A binder for this site on acylphosphatase from Aerococcus had to contend with two kinds of chemistry side by side. A glycine-rich loop and nearby arginines presented polar and charged groups, which are costly to strip of water, while the adjoining helix and loops presented aromatic rings. All structures and changes in binding described here were computed, and none was measured.

The target sequence was: MLTSKIQVQGRVQGVGFRFHVTRLANKLQLTGTVKNESDGSVTIQLQANEAQREHFITELQDPKNIPYARIDQLSVTEEKDLPAMHDFHPIY

The starting design, a 90-residue minibinder, was: SGLVVDYEDLKVLNPDQREAVVEAYLNIDEREVDRVRNKRQLMRLVRRTARKAIRILEKDPGIKLSKGDKKDIYDVVYALIYSEIERLRQ

This is the structural model for those sequences.
């Protein structure tokens, strides 16, 4: 399945960001993972086509979906074909 | 207390961390959860609860908490409290 690696920087750790990413992905019926990185960023692996990914990114940046988190930068850094995942869940 | 624990939110934590988080969370006055109206009040409750869980864990000299462990604890406490607020307002 096409899998996008999305790097997110800002106030995104310890503020419920992984929780809200997970909820949004499950609401949109998308699979993947979200992980806190040691440099303070968050990495999202999202299994989606381009239209679904752009919709997800738009929704994620809506302040209603991330009440205390602040996204300073967001970029799609890679696209790969990876084995299908069964859900969307946080990892660490 | 009528506070509900969603064990799915606890999966990122090891057993000692889960126990401390559940203890801290279940000690919240549920009326305080019901009175949260904005993100500042939400994060005040989350921080207080997460710090209590961390204090419980740090009393055991055999437990080492990384910065990442503490951020995971904050995120889990956030999820528990946020989900409870939503449940109360259905």
């Amino acid at each position: 399945m096409l899998t996008s690696k999305i790097q997110v920087q800002g106030r995104v750790q310890g503020v419920g960001f992984r929780f809200h990413v997970t909820r949004l992905a499950n609401k949109l019926q998308l699979t993947g993972t979200v992980k806190n990185e040691s440099d303070g960023s968050v990495t999202i692996q999202l299994q989606a086509n381009e239209a679904q990914r752009e919709h997800f990114i738009t929704e994620l940046q809506d302040p209603k979906n991330i009440p205390y988190a602040r996204i300073d930068q967001l970029s799609v850094t890679e696209e790969k074909d990876l084995p299908a995942m069964h859900d969307f869940h946080p990892i660490y | 207390s009528g506070l509900v624990v969603d064990y799915e939110d606890l999966k990122v934590l090891n057993p000692d961390q889960r126990e401390a988080v559940v203890e801290a969370y279940l000690n919240i006055d549920e009326r305080e959860v019901d009175r949260v109206r904005n993100k500042r009040q939400l994060m005040r409750l989350v921080r207080r609860t997460a710090r209590k869980a961390i204090r419980i864990l740090e009393k055991d000299p055999g437990i080492k908490l990384s910065k990442g462990d503490k951020k995971d604890i904050y995120d889990v406490v956030y999820a528990l409290i946020y989900s409870e607020i939503e449940r109360l307002r259905q």

The binder's fifth helix supplied most of the starting interface. Its Lys71, Tyr74 and Asp75 met the target loop from Gln13 to Gly16, and its Tyr78, Ala79 and Tyr82 covered the region of target Phe19 and His20. Binder Asp72 and Asp75 paired with target Arg18, and binder Glu86 with target Arg23. Each round was made from and compared with the working design, the best variant up to that point.

The first round introduced Asp75→His/Tyr82→Thr, and the predicted hold on the target was looser. Binder Asp75 had combined its salt bridge with hydrogen bonds to the backbone of target Gly14, Val15 and Gly16, while binder Tyr82 had rested against target Phe19 and His20. The variant could not be placed reliably. Loss of either the carboxylate or the aromatic ring could have been responsible, and neither edit was kept.

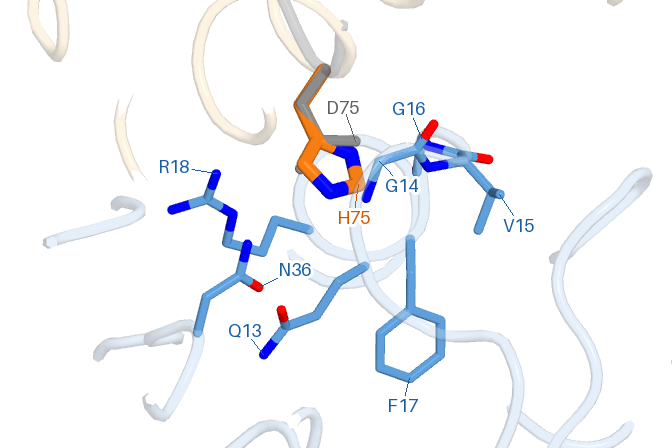
Asp75→His is overlaid on the earlier pose, with the old side chain gray, the new one orange and target residues, including Gly14 to Arg18, blue. Each close-up shows one of several predicted models, with close polar atoms joined by dashes; some don't hold up in repeat predictions, and the text doesn't count them.

In the second round, Tyr82→Leu alone pushed predicted binding downward. No dependable bound arrangement emerged, but leucine is hydrophobic, so the result suggested that target Phe19 and His20 needed more than a nonpolar neighbour, perhaps the breadth of a flat ring. Tyrosine was retained.

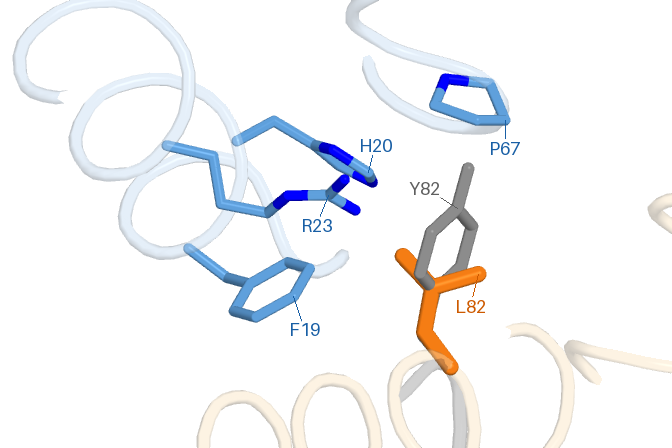
Tyr82→Leu is laid onto the earlier pose beside target Phe19, His20, Arg23 and Pro67.

The Asp72→Asn/Tyr82→His variant was set against the working design, and its computed binding was inferior. Asparagine removed the charge that had paired with target Arg18, and histidine offered target Phe19 and His20 a smaller, more polar ring. With the pose uncertain, the two effects could not be separated, and both edits were dropped.

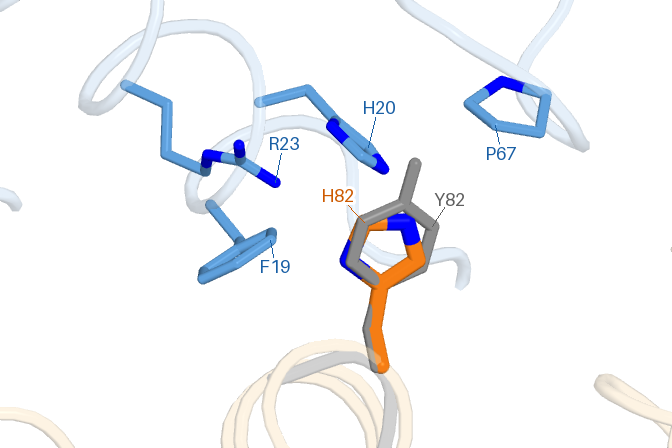
Tyr82→His is superimposed on the earlier pose near target Phe19, His20, Arg23 and Pro67.

The fourth round made the single edit Asp72→Met, which loosened the modelled hold. Methionine could not reproduce the salt bridge to target Arg18, a likely explanation although its own contacts were unresolved. The starting sequence remained the working design.

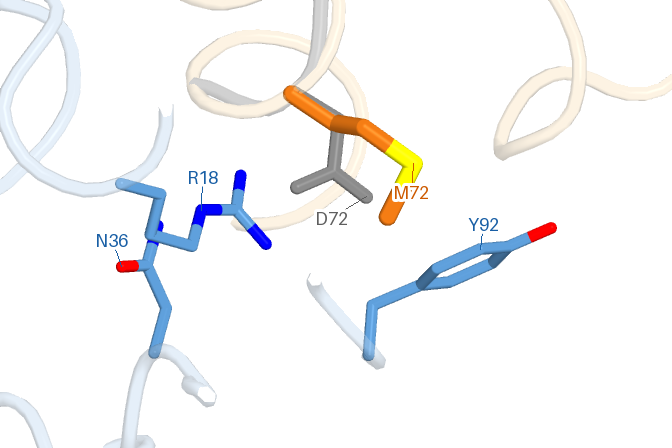
Asp72→Met is shown on the earlier pose with target Arg18, Asn36 and Tyr92.

Val12→Gly/Tyr74→Lys drove predicted binding sharply upward. Val12, in a binder loop, had leaned on target Tyr92; glycine scarcely reached that ring, and binder Val76 now packed against it. Binder Lys74 lay against target Gly14, as the tyrosine had. Trimming the loop may have let the fifth helix settle against the target, although neither edit was tested alone. The pair entered the working design.

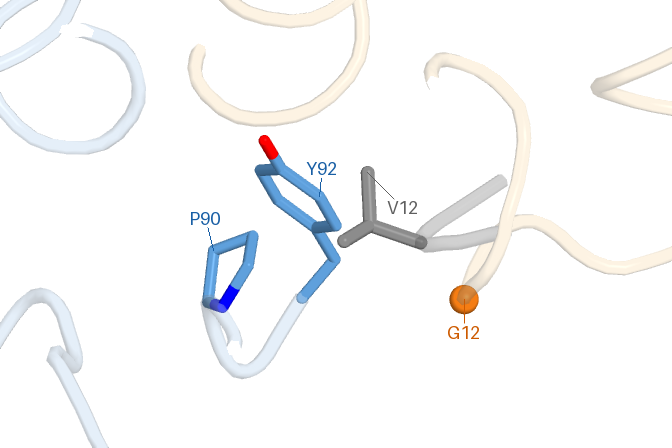
Val12→Gly is shown with target Pro90 and Tyr92.

Compared with this new working design, Asn38→Gln/Glu86→Asp was predicted to bind far less well. The binder's loop residue Asn38 had only grazed target Tyr68, whereas its Glu86 had formed a salt bridge with target Arg23. Aspartate keeps the charge but is a methylene shorter and may have fallen out of reach. The variant had no trustworthy placement, however, and the glutamine could also have contributed. Both edits were discarded.

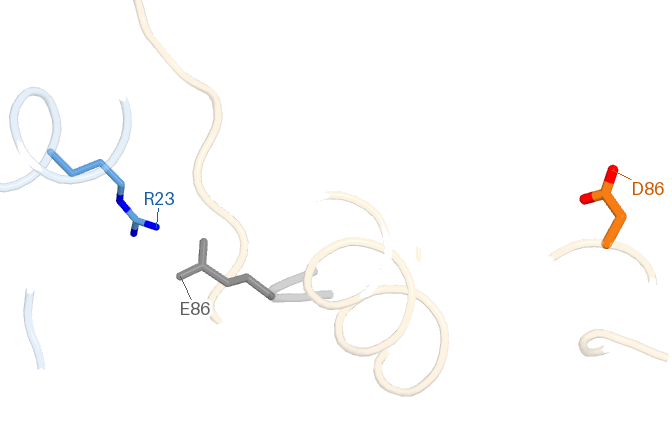
Glu86→Asp is overlaid on the earlier pose beside target Arg23.

The seventh round introduced Asp9→Gln, and the predicted hold tightened. From the binder's first helix, aspartate had made only marginal contact with target Phe19, whereas glutamine packed against it. A longer, uncharged side chain was presumably easier to accommodate beside a nonpolar ring. The edit was carried forward.

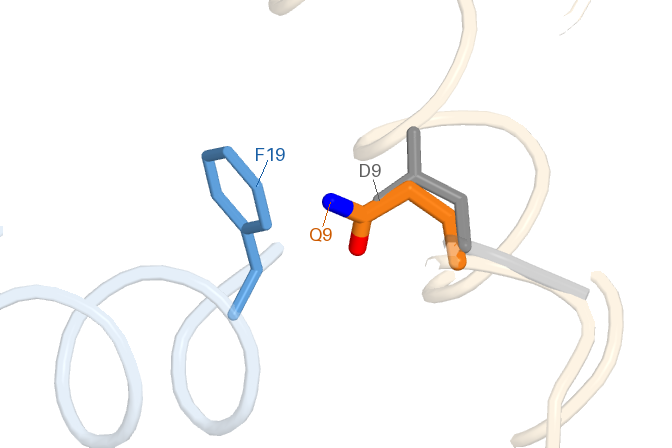
Asp9→Gln is shown next to target Phe19.

Asp75→Ile/Tyr82→His sent computed binding steeply downward, leaving no reliable model of the complex. An isoleucine side chain could neither accept hydrogen bonds from the target loop nor pair with target Arg18, and histidine again reduced the ring offered to target Phe19 and His20. Either loss could have mattered, and the pair was rejected.

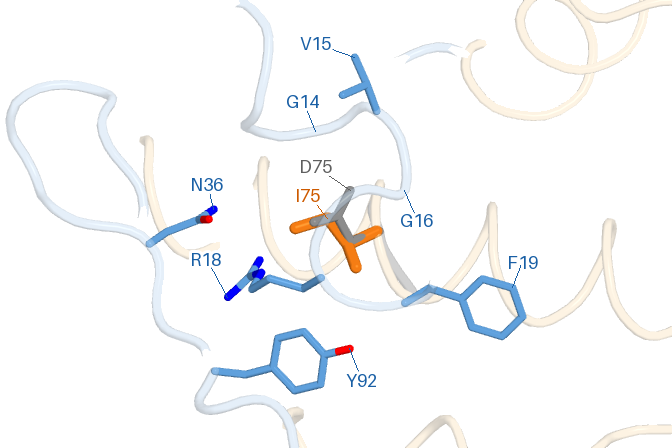
Asp75→Ile is laid onto the earlier pose among target residues including Gly14, Val15, Gly16 and Arg18.

The Gln9→Tyr/Asp72→Trp variant proved far inferior to the working design in predicted binding. Binder Gln9 had contacted target Phe19, and binder Asp72 by now lay against target Tyr92 as well as pairing with target Arg18. The new rings could not be located with confidence. Crowding and the missing charge were both plausible causes, and neither edit was adopted.

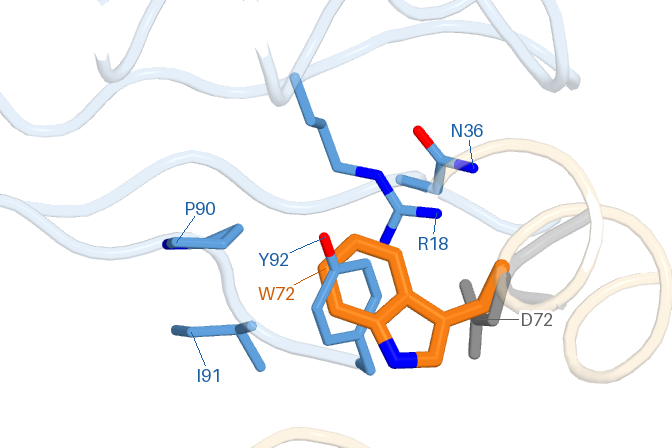
Asp72→Trp is superimposed on the earlier pose with target Arg18, Asn36 and Pro90 to Tyr92.

The tenth round applied Asp72→Met to the current working design, and the expected hold was much looser. Although no clear pose resulted, the outcome implied that a flexible nonpolar chain near target Tyr92 could not compensate for losing the ion pair with target Arg18. Aspartate stayed.

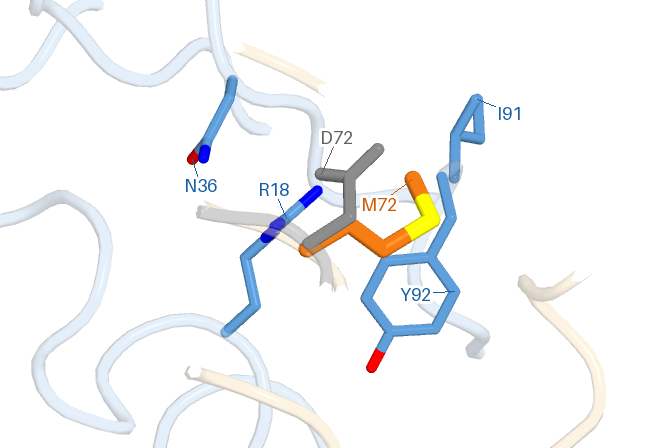
Asp72→Met is overlaid on the earlier pose with target Arg18, Asn36, Ile91 and Tyr92.

Lys71→Ala moved predicted binding upward. The lysine had packed against target Gln13 and hydrogen-bonded to it, whereas alanine merely brushed target Gln13, Gly14, Arg18 and Asn36. These contacts did not explain the gain. Alanine's preference for helices, or the removal of a positive charge near target Arg18, may have outweighed the lost bond. The edit joined the working design.

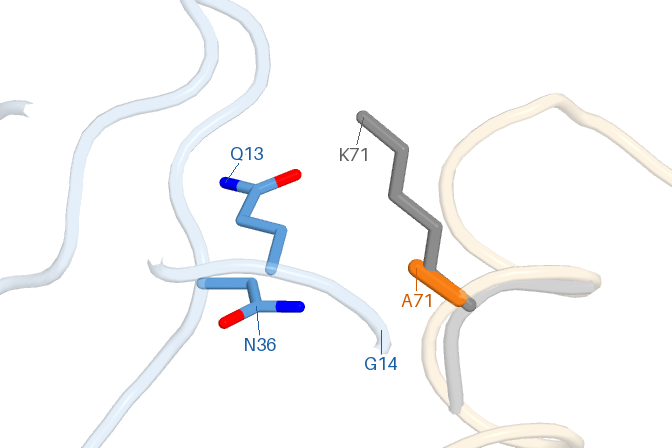
Lys71→Ala is shown with target Gln13, Gly14 and Asn36.

When Tyr78→Arg was set against the working design, its modelled binding was far weaker. The tyrosine had spanned the target's loop and helix, touching Val15, Gly16, Phe19 and His20 and hydrogen-bonding to the last of these. Arginine, whose position remained uncertain, probably fitted this surface poorly and brought positive charge to a site already bearing arginines. It was not kept.

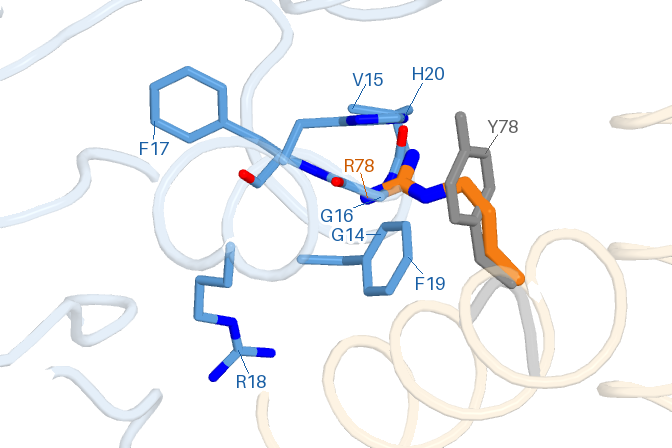
Tyr78→Arg is laid onto the earlier pose against target residues Gly14 to His20.

The thirteenth round combined Gly12→Ala/Ser83→Ala, and the predicted hold loosened greatly. Binder Ala12 packed against target Tyr92 while binder Val76 lost that contact, reversing the exchange of the fifth round. Binder Ser83 had skimmed target Phe19, but its replacement had no consistent partner. A new contact between binder Met43 and target Val15 did not offset these changes. Even a methyl group at position 12 thus seemed able to keep the fifth helix from target Tyr92, though the second edit could not be excluded as a cause. Both were set aside.

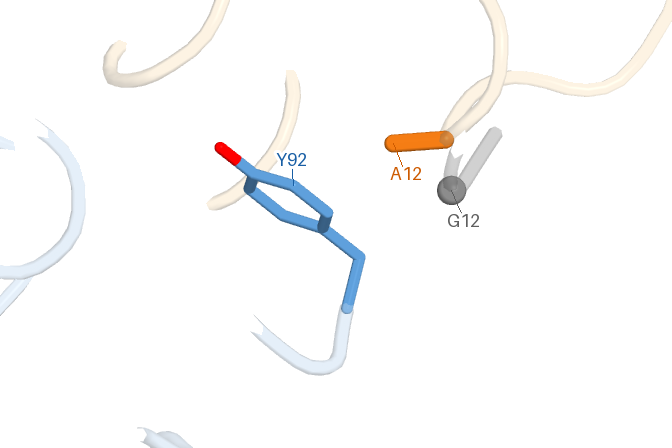
Gly12→Ala is shown beside target Tyr92.

Tyr82→Trp/Ser83→Leu raised computed binding. Tryptophan preserved the contacts with target Phe19 and His20 and extended to target Pro67, while leucine packed against the target Phe19 ring that serine had hardly reached. Binder Lys39 lost a hydrogen bond to the backbone of target Pro67. Greater burial of nonpolar surface probably outweighed that loss, in keeping with the poorer showing of smaller residues at binder position 82, but the credit could not be divided. Both edits were carried forward.

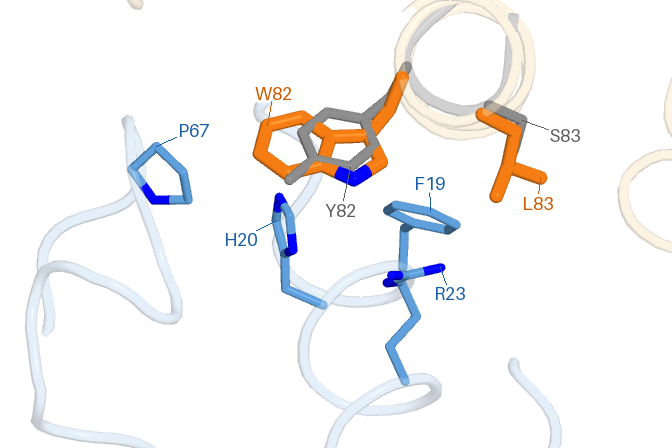
Tyr82→Trp/Ser83→Leu is shown with target Phe19, His20, Arg23 and Pro67.

The Tyr78→Asp variant fell far below the working design in predicted binding. Aspartate still touched target Gly16 and hydrogen-bonded to target His20, but the packing against target Val15, Phe19 and His20 was gone. Binder Asp75 lost its hydrogen bond and packing with target Gly14 and lay against target Gly16 instead, and binder Arg47 came close to the similarly charged target Arg11. Because the bond to the histidine survived, the tyrosine's value appeared to lie largely in its ring. The edit was rejected.

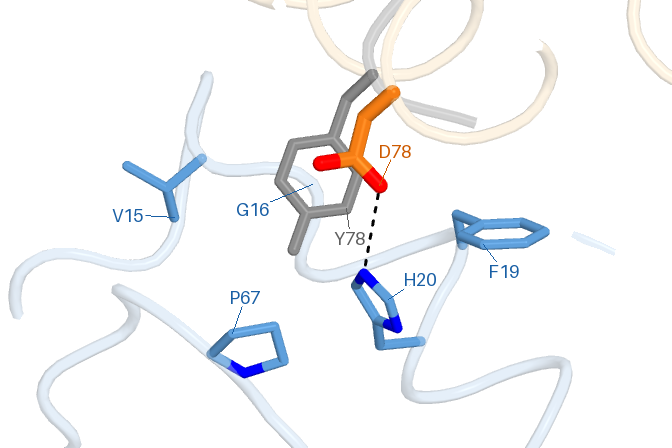
Tyr78→Asp is shown among target Val15, Gly16, Phe19, His20 and Pro67.

The sixteenth round introduced Asp72→Gln, and the modelled hold was far looser. Glutamine remained against target Tyr92 but replaced the salt bridge to target Arg18 with a hydrogen bond. Elsewhere, binder Asp75 gained a hydrogen bond to target Asn36, and binder Val76 parted from target Tyr92. A neutral amide seemed a poor substitute for the charge, consistent with every other replacement at this position, and the edit was dropped.

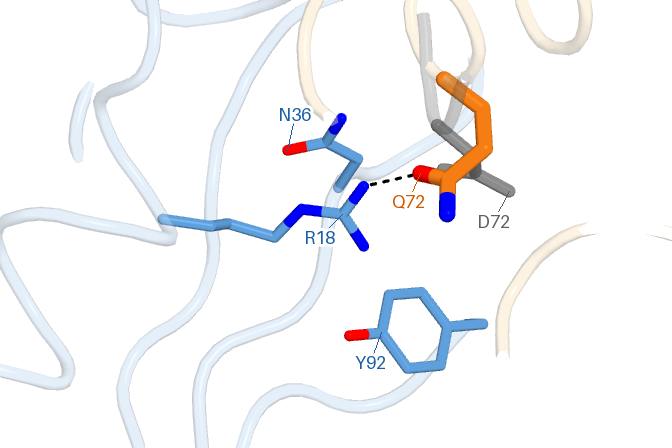
Asp72→Gln is shown with target Arg18, Asn36 and Tyr92.

The best design of the series was therefore that of the fourteenth round, carrying Asp9→Gln/Val12→Gly/Lys71→Ala/Tyr74→Lys/Tyr82→Trp/Ser83→Leu. It was predicted to bind far better than the start, and its interface was modelled with confidence.

Its sequence was: SGLVVDYEQLKGLNPDQREAVVEAYLNIDEREVDRVRNKRQLMRLVRRTARKAIRILEKDPGIKLSKGDKADIKDVVYALIWLEIERLRQ

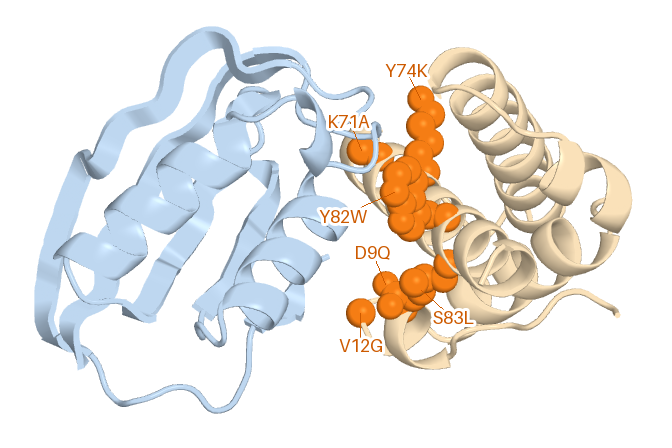
The final complex is shown with the target pale blue, the binder pale orange and the side chains that differ from the start as orange spheres.

Taken together, the predictions favoured a binder helix that brought carboxylates to the target's polar groups and broad rings to its aromatic surface. Binder Asp72, paired with target Arg18, was the best-supported charge. Binder Asp75 at the glycine-rich loop and binder Glu86 opposite target Arg23 also appeared important, although they were altered only alongside other residues. Around target Phe19 and His20, the preferred binder had tyrosine at position 78, a large aromatic at 82 accompanied by leucine at 83, and neutral glutamine at 9. Small residues were favoured elsewhere: alanine at 71, and glycine at 12, which arrived with lysine at 74 and apparently left target Tyr92 accessible to binder Val76. The predictions argued against neutralising or shortening the binder's salt-bridging acids, placing a charge at 78, shrinking the side chain at 82 and, more tentatively, adding bulk at 12.